The surface of the target that the binder covers is mostly helical, with a short stretch of loop at its edge. It combines small and greasy side chains, which offer shallow places to pack, with several acidic residues and a few basic ones. A binder here has to fill the greasy patches while answering the charges around them. The target is a CdiI immunity protein domain-containing protein from Amycolatopsis, and the binder is a nanobody.

Target sequence: MTEFERYLRRAAEYHDDHPDQREGQAAFNQLKRERPDLAAEIRGTDLDPFDDSERLPAFLDHLATRMTRTVHLHPGKATA

Starting binder sequence: QVQLQESGGGLVQPGGSLRLSCAASGRISEPHFNSWFRQAPGKEREFVAVAYSDFGIAFYADSVQGRFTVSRDDAKNTVYLQMNSLKPEDTAVYYCAIPQPQTGSIPPAYWGQGTQVTVSS

The two are predicted to dock like this:
């Protein structure tokens, strides 16, 4: 799976754990945990969904272009 | 050129189910993202779901998690929102949307016209 696919799954789990956060806030906070470099680039720009969840589709589209590396779900299931 | 058409809305009792459809005409770029928003009277439009089309990986609003599911029929170029255990607070106009390729548009560049869902006794 790609880094983005793993991020998207984890963002959903993060939001389940933080139900008081808006969806854009949770997605941004999960990005900050996984890729603080990308979070710093996006913060305060028109892609920043933190205060506006309508930005989520554009934000996620952008991340899909940046988080393209192959990753795995578990250490015990080796992938490339 | 992508055009989106929602259908499948209607009146349903609390606890009922509906399946909304979003038919796309034209080419959808990679990666394939399909999103749903809704707007209740007097409220701001809110995020419902976004899916990464071919894998069933999706991000849902907390208010719908576990009740709504996004799916896709690749042969028909159509995305579905399955809505189960519907509540009166789900009453809204539902929109499907996809981002414009390579622009990261805000809001998403392609929107449907919306379909009304009403949950009432």
């Amino acid at each position: 799976m790609t880094e983005f696919e793993r991020y998207l799954r984890r963002a959903a789990e993060y939001h389940d754990d933080h139900p008081d956060q808006r969806e854009g806030q949770a997605a941004f906070n999960q990005l900050k945990r996984e890729r603080p470099d990308l979070a710093a680039e996006i913060r305060g720009t028109d892609l920043d969904p933190f205060d506006d969840s309508e930005r989520l589709p554009a934000f996620l589209d952008h991340l899909a272009t940046r988080m393209t590396r192959t990753v795995h779900l578990h250490p015990g299931k080796a992938t490339a | 050129q992508v055009q989106l058409q929602e259908s499948g809305g209607g009146l349903v009792q609390p606890g009922g189910s509906l399946r909304l459809s979003c038919a796309a005409s034209g080419r959808i770029s990679e990666p394939h993202f399909n999103s749903w928003f809704r707007q209740a009277p007097g409220k701001e439009r809110e995020f419902v779901a976004v899916a990464y089309s071919d894998f069933g990986i999706a991000f849902y609003a907390d208010s719908v998690q576990g009740r709504f599911t996004v799916s896709r029929d690749d042969a028909k170029n159509t995305v579905y929102l399955q809505m189960n255990s519907l509540k009166p607070e789900d009453t809204a106009v539902y929109y499907c949307a996809i981002p414009q390729p390579q622009t990261g548009s805000i809001p998403p560049a392609y929107w449907g016209q919306g379909t009304q869902v009403t949950v009432s006794s």

Residues are numbered sequentially along each chain as shown, not by an antibody scheme. On the target, the greasy part includes Phe4, Leu8, Ala11, Ala12, Leu56, Pro57 and Leu60; the acidic part includes Glu5, Glu23, Glu54 and Asp61; Arg9 and Arg22 are basic.

Nothing here was tested at the bench: the structures and the effects on binding all come from computation. Each round makes its edits on the baseline, the best design so far, which changes only when a variant is predicted to be better. The model does not settle on one placement for the starting design, so the contacts of its residues cannot be read reliably.

## Round 1: F59H + P99N

Phe59 lies late in CDR2 and Pro99 lies early in CDR3. Neither has a dependable contact to report in the baseline. The edits put a smaller, more polar ring at 59 and a polar amide at 99.

With F59H + P99N in place, the binder is predicted to underperform the baseline, which stays as it is. The variant's placement is also uncertain, so contacts do not explain the result. Lost greasy surface at 59 is a plausible cause, but the two edits cannot be separated.

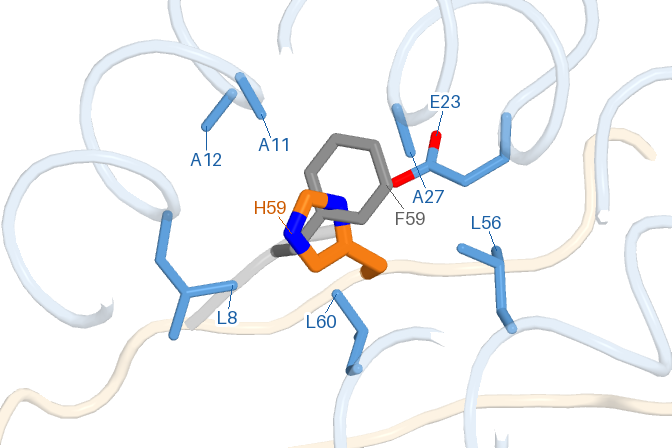
F59H in close-up, with the old side chain in gray, the new one in orange and target residues including Leu8, Ala11, Ala12 and Leu60 in blue. Dashes in these pictures mark polar contacts in a single prediction; the text follows the consensus of the predictions, so the two can differ.

## Round 2: I57Y + F59N

Both edits fall in CDR2. Ile57 becomes a larger aromatic residue with a hydroxyl, and Phe59 becomes a small polar amide. What the old side chains touch is unresolved.

Binding is predicted to go down with I57Y + F59N, and the baseline is kept. No reliable new contacts emerge. Asparagine cannot replace the greasy bulk of phenylalanine, which may contribute, though the tyrosine at 57 could be equally responsible.

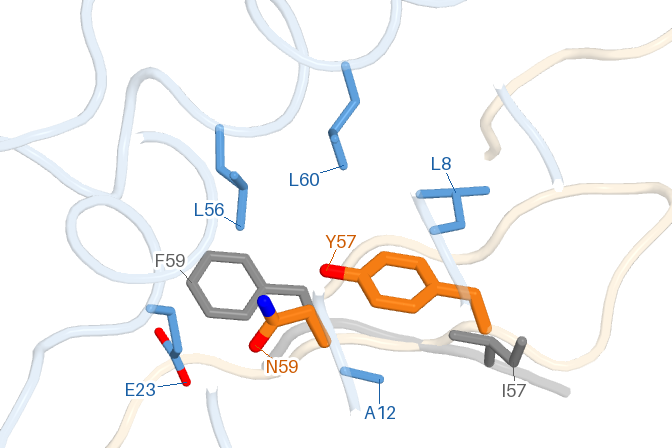
I57Y and F59N in close-up, with the old binder laid onto the new pose and target residues Leu8, Ala12, Glu23, Leu56 and Leu60 drawn.

## Round 3: F59Y + S105D

At 59 the aromatic ring stays but gains a hydroxyl. In CDR3, the small neutral Ser105 becomes an acid. The baseline's contacts at both positions remain undetermined.

The complex between the target and the F59Y + S105D variant is predicted to bind less tightly than the baseline, which carries on unchanged. The model still gives no trustworthy contacts. A new negative charge is a doubtful fit for a surface with several acids, but the pair does not show which edit does the harm.

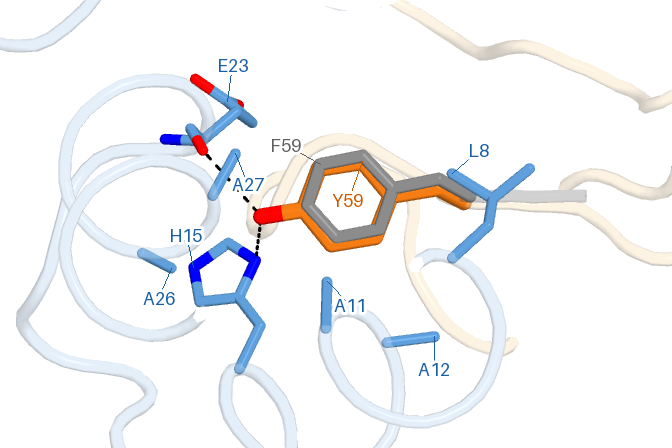
F59Y in close-up, with target residues including Leu8, Ala11, Ala12, His15 and Glu23 drawn.

## Round 4: F59H

This round tests histidine at 59 on its own. Phe59 in the baseline still has no contact that can be named with confidence.

Predicted engagement of the target by the F59H variant wanes, and the baseline is retained. With no second edit involved, the loss belongs to histidine at 59. The new contacts are unclear, but the likely reason is that histidine is more polar and offers less greasy surface than phenylalanine.

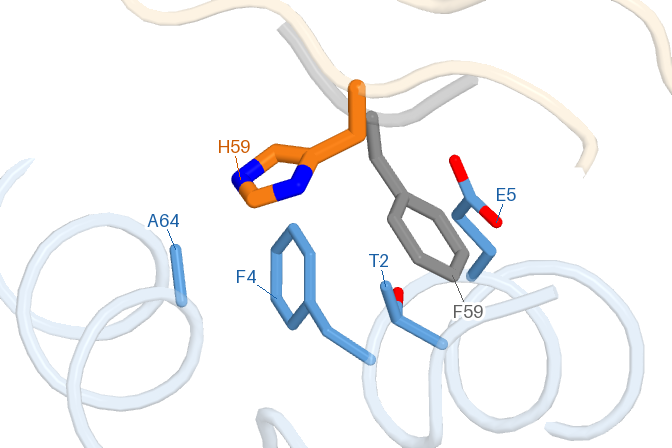
F59H in close-up, with the old binder laid onto the new pose and target residues Thr2, Phe4, Glu5 and Ala64 drawn.

## Round 5: P31E

Pro31 sits in CDR1. The edit exchanges a compact, neutral residue for a longer, negatively charged one. The old residue's surroundings at the interface are not settled.

P31E is logged with a predicted affinity for the target that worsens, so proline stays at 31. No dependable contact explains the drop. Since the target surface carries several acids, an added negative charge may be unwelcome, but this is an inference from charge alone.

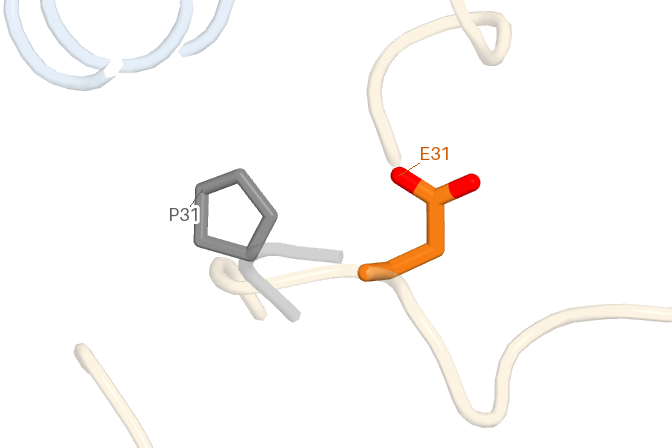
P31E in close-up, with the old binder laid onto the new pose and no target residue close enough to be drawn.

## Round 6: F33Y

Phe33, at the far end of CDR1, becomes tyrosine. The edit keeps the aromatic ring and adds one hydroxyl. The baseline gives no firm account of what Phe33 touches.

The predicted outcome of F33Y is a loss of binding to the target, and the baseline keeps Phe33. The variant's contacts are no clearer. Because the hydroxyl is the only addition, its polarity or extra size is the likely problem.

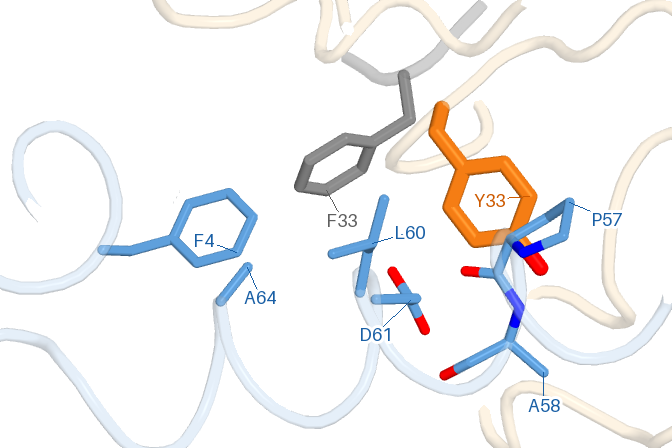
F33Y in close-up, with target residues including Phe4, Pro57, Leu60, Asp61 and Ala64 drawn.

## Round 7: I57L + F59A

Both CDR2 positions stay nonpolar. Leucine keeps the size of Ile57 but changes its branching, while alanine removes nearly all of the Phe59 side chain. Neither old residue has a contact that can be relied on.

With I57L + F59A in place, the binder is predicted to underperform the baseline, which does not change. The modelled placement remains unsettled. The loss of an entire aromatic ring at 59 is a reasonable suspect, although the change at 57 is not excluded.

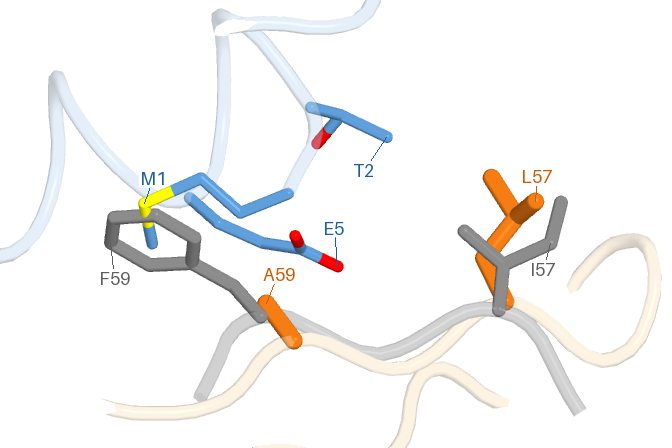
I57L and F59A in close-up, with the old binder laid onto the new pose and target residues Met1, Thr2 and Glu5 drawn.

## Round 8: F55T + F59Y

Two CDR2 phenylalanines change together. Phe55 becomes a small residue with a hydroxyl, and Phe59 becomes tyrosine. Their baseline contacts cannot be assigned.

Binding is predicted to go down with F55T + F59Y, and neither edit is carried forward. The contacts still offer no explanation. Both edits add polarity, and threonine also gives up aromatic bulk, so a weaker greasy contact is possible.

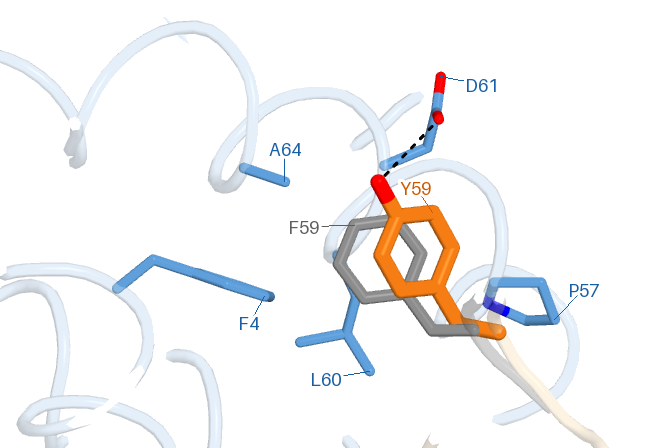
F59Y in close-up, with the old binder laid onto the new pose and target residues Phe4, Pro57, Leu60, Asp61 and Ala64 drawn.

## Round 9: F59H + I106D

Histidine returns at 59, this time with a change in CDR3, where greasy Ile106 becomes a short acid. The old contacts at both sites are uncertain.

The complex between the target and the F59H + I106D variant is predicted to bind less tightly than the baseline, which stays in place. No secure new contact appears. F59H alone is already predicted to be harmful, so this pair does not reveal how much the aspartate adds, though a buried greasy contact would suit it poorly.

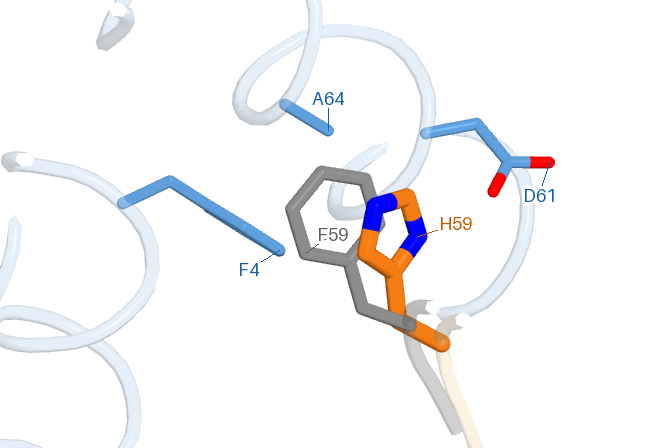
F59H in close-up, with the old binder laid onto the new pose and target residues Phe4, Asp61 and Ala64 drawn.

## Round 10: F33R + F59K

Two aromatic residues, one in CDR1 and one in CDR2, become long, positively charged side chains. What they touched beforehand is not established.

Predicted engagement of the target by the F33R + F59K variant wanes, and both phenylalanines remain in the baseline. The new side chains have no dependable partners. Positive charge could in principle suit an acidic surface, but here it comes at the cost of two aromatic rings, which may outweigh any benefit.

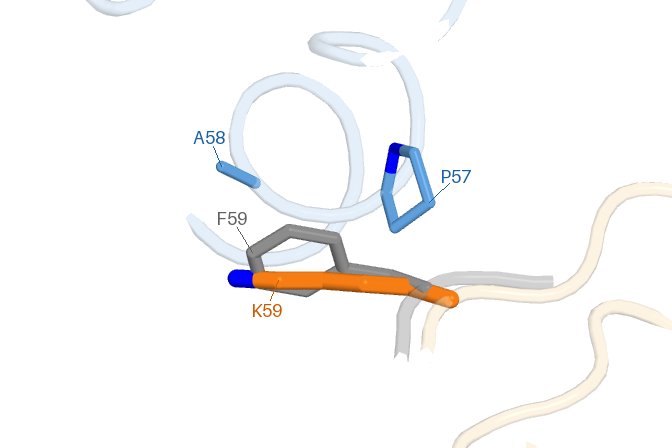
F59K in close-up, with the old binder laid onto the new pose and target residues Pro57 and Ala58 drawn.

## Round 11: P31F

Position 31 in CDR1 is edited again, now to a large, neutral aromatic residue. As before, the contacts of Pro31 are unresolved.

P31F is logged with a predicted affinity for the target that is maintained, about level with the baseline. The baseline therefore stays as it is, with proline. No contact can be named for Phe31 either. The position appears to tolerate a neutral aromatic side chain, whereas glutamate there was predicted to cost binding.

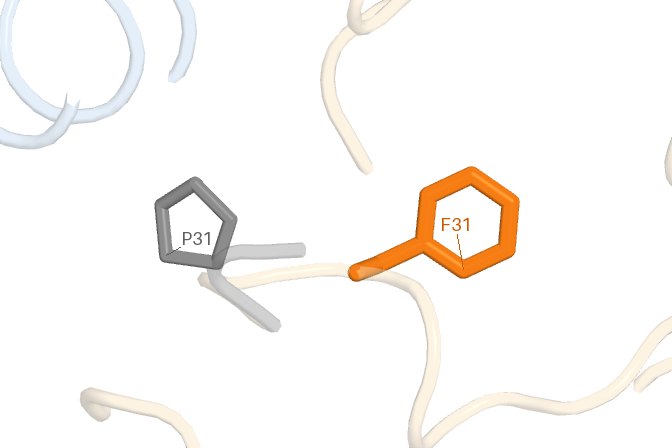
P31F in close-up, with the old binder laid onto the new pose and no target residue close enough to be drawn.

## Round 12: I57T + F59Y

In CDR2, Ile57 becomes the smaller and more polar threonine, and Phe59 becomes tyrosine. The baseline still shows no reliable partners for either.

The predicted outcome of I57T + F59Y is a loss of binding to the target, so both original residues stay. The contacts remain too uncertain to account for it. Each edit adds a hydroxyl to a greasy side chain, and that added polarity is a plausible shared cause.

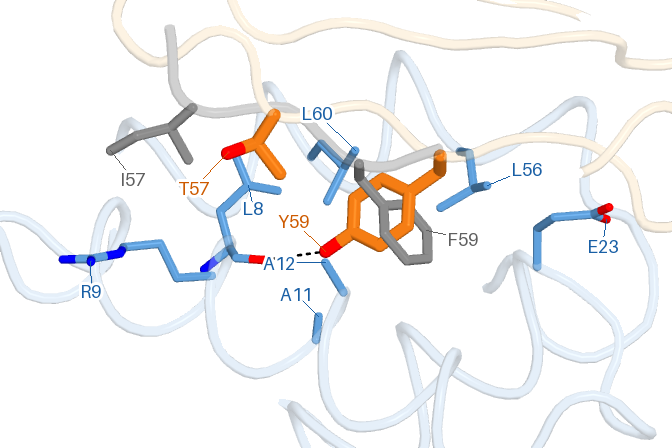
I57T and F59Y in close-up, with target residues including Leu8, Arg9, Ala12, Glu23 and Leu60 drawn.

## Round 13: G104P + S105E

Two neighbouring CDR3 residues change. Flexible Gly104 becomes rigid proline, and Ser105 becomes a long acid. Neither old residue has a settled place at the interface.

With G104P + S105E in place, the binder is predicted to underperform the baseline, which is kept. No new contact is clear enough to explain the result. A stiffer loop or an extra negative charge could each be at fault, and the pair cannot distinguish them.

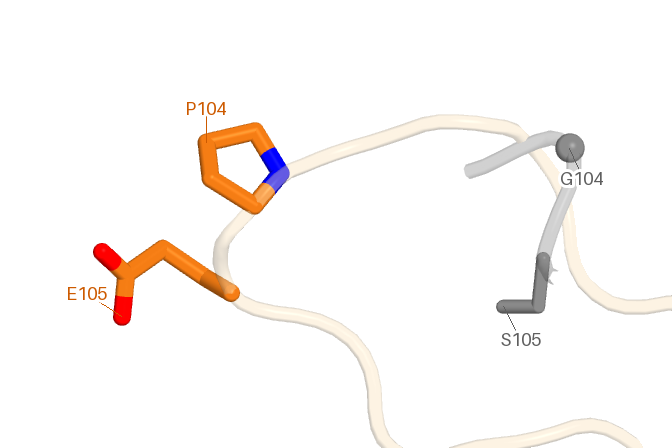
G104P and S105E in close-up, with the old binder laid onto the new pose and no target residue close enough to be drawn.

## Round 14: Y52K + F59Q

Tyr52, early in CDR2, becomes a positively charged lysine, while Phe59 becomes a polar amide. The modelled baseline leaves the contacts of both open.

Binding is predicted to go down with Y52K + F59Q, and the baseline is unchanged. The variant's own contacts are equally unclear. Two aromatic side chains disappear at once, which probably reduces greasy packing, but neither edit can be blamed separately.

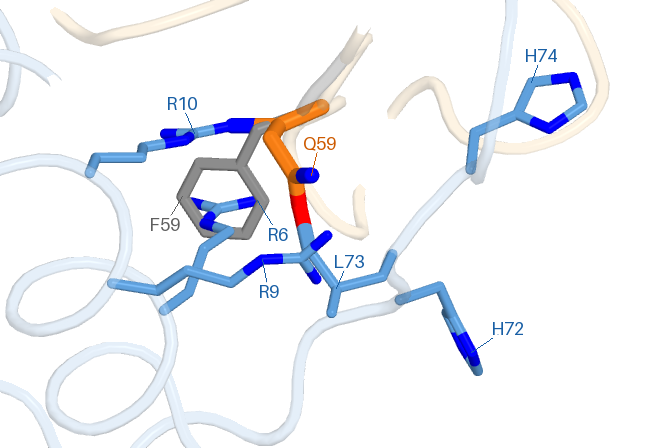
F59Q in close-up, with the old binder laid onto the new pose and target residues including Arg6, Arg9, Arg10 and His72 drawn.

## Round 15: P99R

Pro99 in CDR3 becomes arginine, which is long and positively charged. The proline has no contact that can be stated with confidence.

The complex between the target and the P99R variant is predicted to bind far more tightly than the baseline. P99R becomes part of the new baseline. The model now settles on a placement in which Arg99 forms a salt bridge with the target's Asp61 and packs against its Pro57. Opposite charges meeting at Asp61 are the likely reason for the large gain.

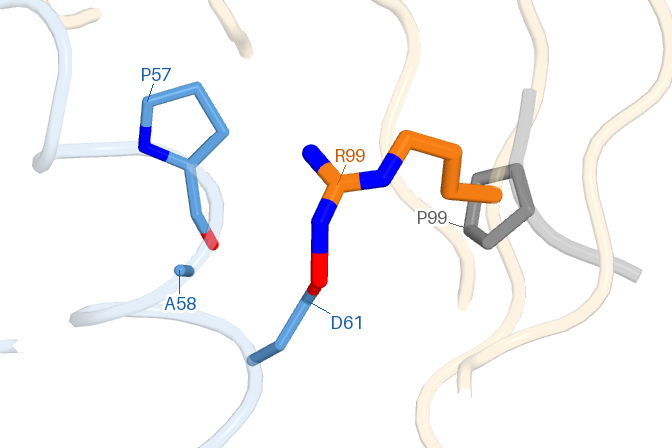
P99R in close-up, with the old binder laid onto the new pose and target residues Pro57, Ala58 and Asp61 drawn.

## Round 16: D54N + I57V

Two CDR2 residues change. In the baseline, the binder's Asp54 lies near the target's Glu5, an unfavorable meeting of like charges, and Ile57 packs on Leu8 and Arg9.

Predicted engagement of the target by the D54N + I57V variant intensifies, and both edits join the baseline. Asn54 now hydrogen-bonds to Glu5, while Val57 packs on Leu8 and Ala12. Phe55 of the binder also gains packing on Leu8. Removing the charge clash is a likely contributor, but the share owed to valine is not isolated.

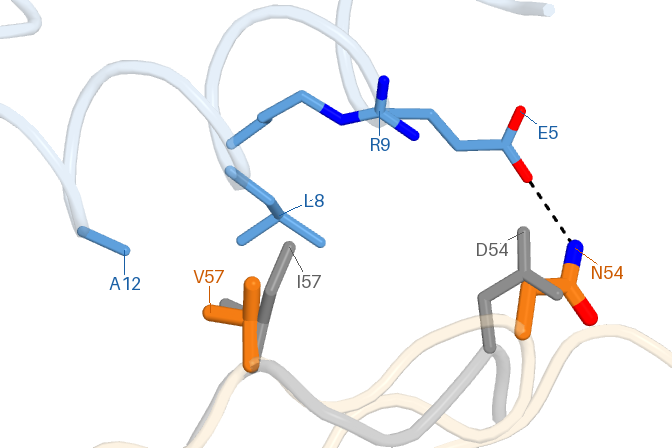
D54N and I57V in close-up, with target residues Glu5, Leu8, Arg9 and Ala12 drawn.

## Round 17: E30D + P31F

Both edits are in CDR1. Glu30 becomes the shorter acid aspartate, and Pro31 becomes phenylalanine. In the baseline, neither old residue holds a lasting contact with the target.

E30D + P31F is logged with a predicted affinity for the target that worsens sharply, so the baseline keeps Glu30 and Pro31. The model also loses its firm placement of the binder. P31F alone made little difference on an earlier baseline, which casts some suspicion on E30D, but the contacts do not explain so large a loss.

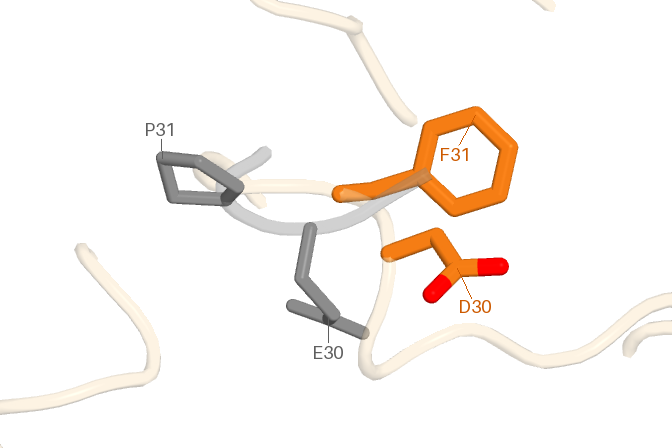
E30D and P31F in close-up, with the variant laid onto the earlier design's pose and no target residue close enough to be drawn.

## Round 18: P31F + F55V

Phenylalanine appears at 31 again, now with a CDR2 edit that shrinks Phe55 to valine. In the baseline, Pro31 has no lasting contact, while Phe55 packs on the target's Glu5, Leu8 and Arg9.

The predicted outcome of P31F + F55V is a gain in binding to the target, and both edits are carried forward. Val55 packs on the same three residues, and Phe31 still makes no steady contact. Elsewhere in the binder, Tyr52 gives up its hydrogen bond and packing with Glu5 but gains packing on Leu60. Phe59 gains packing on Ala11, the backbone of Tyr60 hydrogen-bonds to Glu23, and Phe33 loses its packing on Phe4. The smaller valine may permit this rearrangement, though the pair leaves the cause open.

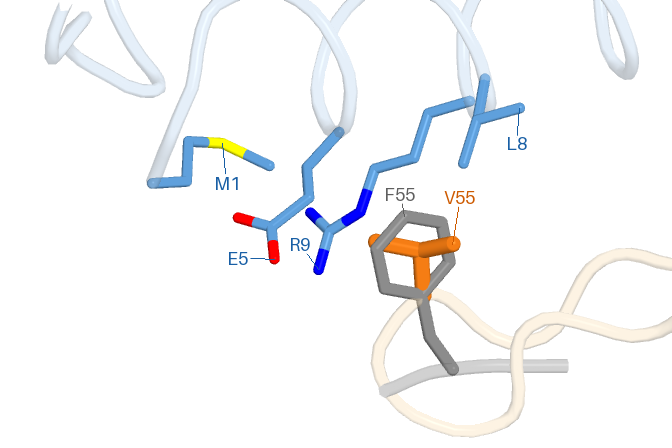
F55V in close-up, with target residues Met1, Glu5, Leu8 and Arg9 drawn.

## Round 19: R99M

Position 99 in CDR3 is edited again. Arg99, which forms the salt bridge with the target's Asp61, becomes methionine, a flexible side chain without charge.

With R99M in place, the binder is predicted to underperform the baseline by a wide margin, so arginine stays. Met99 has no steady contact with the target. The loss of the positive charge facing Asp61 is the likely reason, in keeping with the large predicted gain when arginine replaced proline.

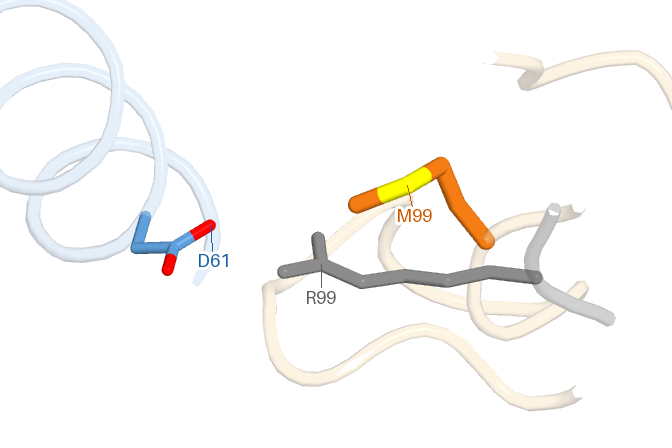
R99M in close-up, with target residue Asp61 drawn.

## The final design

The best design carries P31F, D54N, F55V, I57V and P99R together. It is predicted to bind far better than the starting design, and the model places it with confidence.

Final binder sequence: QVQLQESGGGLVQPGGSLRLSCAASGRISEFHFNSWFRQAPGKEREFVAVAYSNVGVAFYADSVQGRFTVSRDDAKNTVYLQMNSLKPEDTAVYYCAIRQPQTGSIPPAYWGQGTQVTVSS

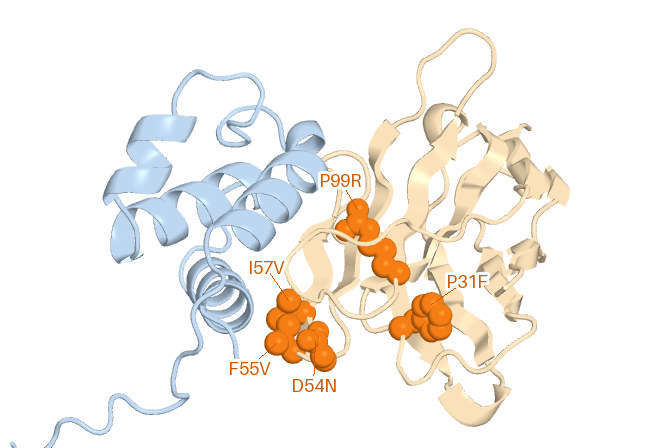
The whole final complex, with the target in pale blue, the binder in pale orange and the side chains that differ from the start shown as orange spheres.

## What this target wants from a binder

The clearest lesson is at position 99. The predictions favor a positively charged side chain facing the target's Asp61: arginine brings a large gain over proline, and replacing it with methionine brings a large loss. Asparagine at 99 also fares worse than proline, but only alongside F59H.

CDR2 supplies most of the greasy contact. Phe59 packs on Leu8, Ala11 and Leu60, and every variant that replaces it is predicted to be worse. Only histidine was tried there alone, so the case against the other replacements is weaker. Tyr52 packs on Phe4, Leu8 and Leu60; its one replacement, lysine, came with a change at 59. Compact, nonpolar valines serve at 55 and 57, on the ground around Leu8, though both arrived with other edits. At 54, a neutral side chain that can hydrogen-bond to Glu5 looks preferable to an acid.

CDR1 acts less directly. Phenylalanine is tolerated at 31, while glutamate is not favored. Phe33 is better left without a hydroxyl, and Glu30 is best kept, although the evidence against aspartate comes from a pair.

Near the tip of CDR3, Ile106 packs on Asp61 and Thr65, so a greasy residue fits there. Acids at 105 and 106 appear only in losing pairs, which is a caution and not proof.

The framework also contributes. Phe37 and Phe47 pack around Pro57, and Asp62 forms a salt bridge with the target's Arg22. Glu46 sits near the target's Glu54, a meeting of like charges that no round addresses.

Overall, the predictions favor greasy side chains over Leu8 and Leu60, a positive charge at Asp61, and no added acids near the target's own.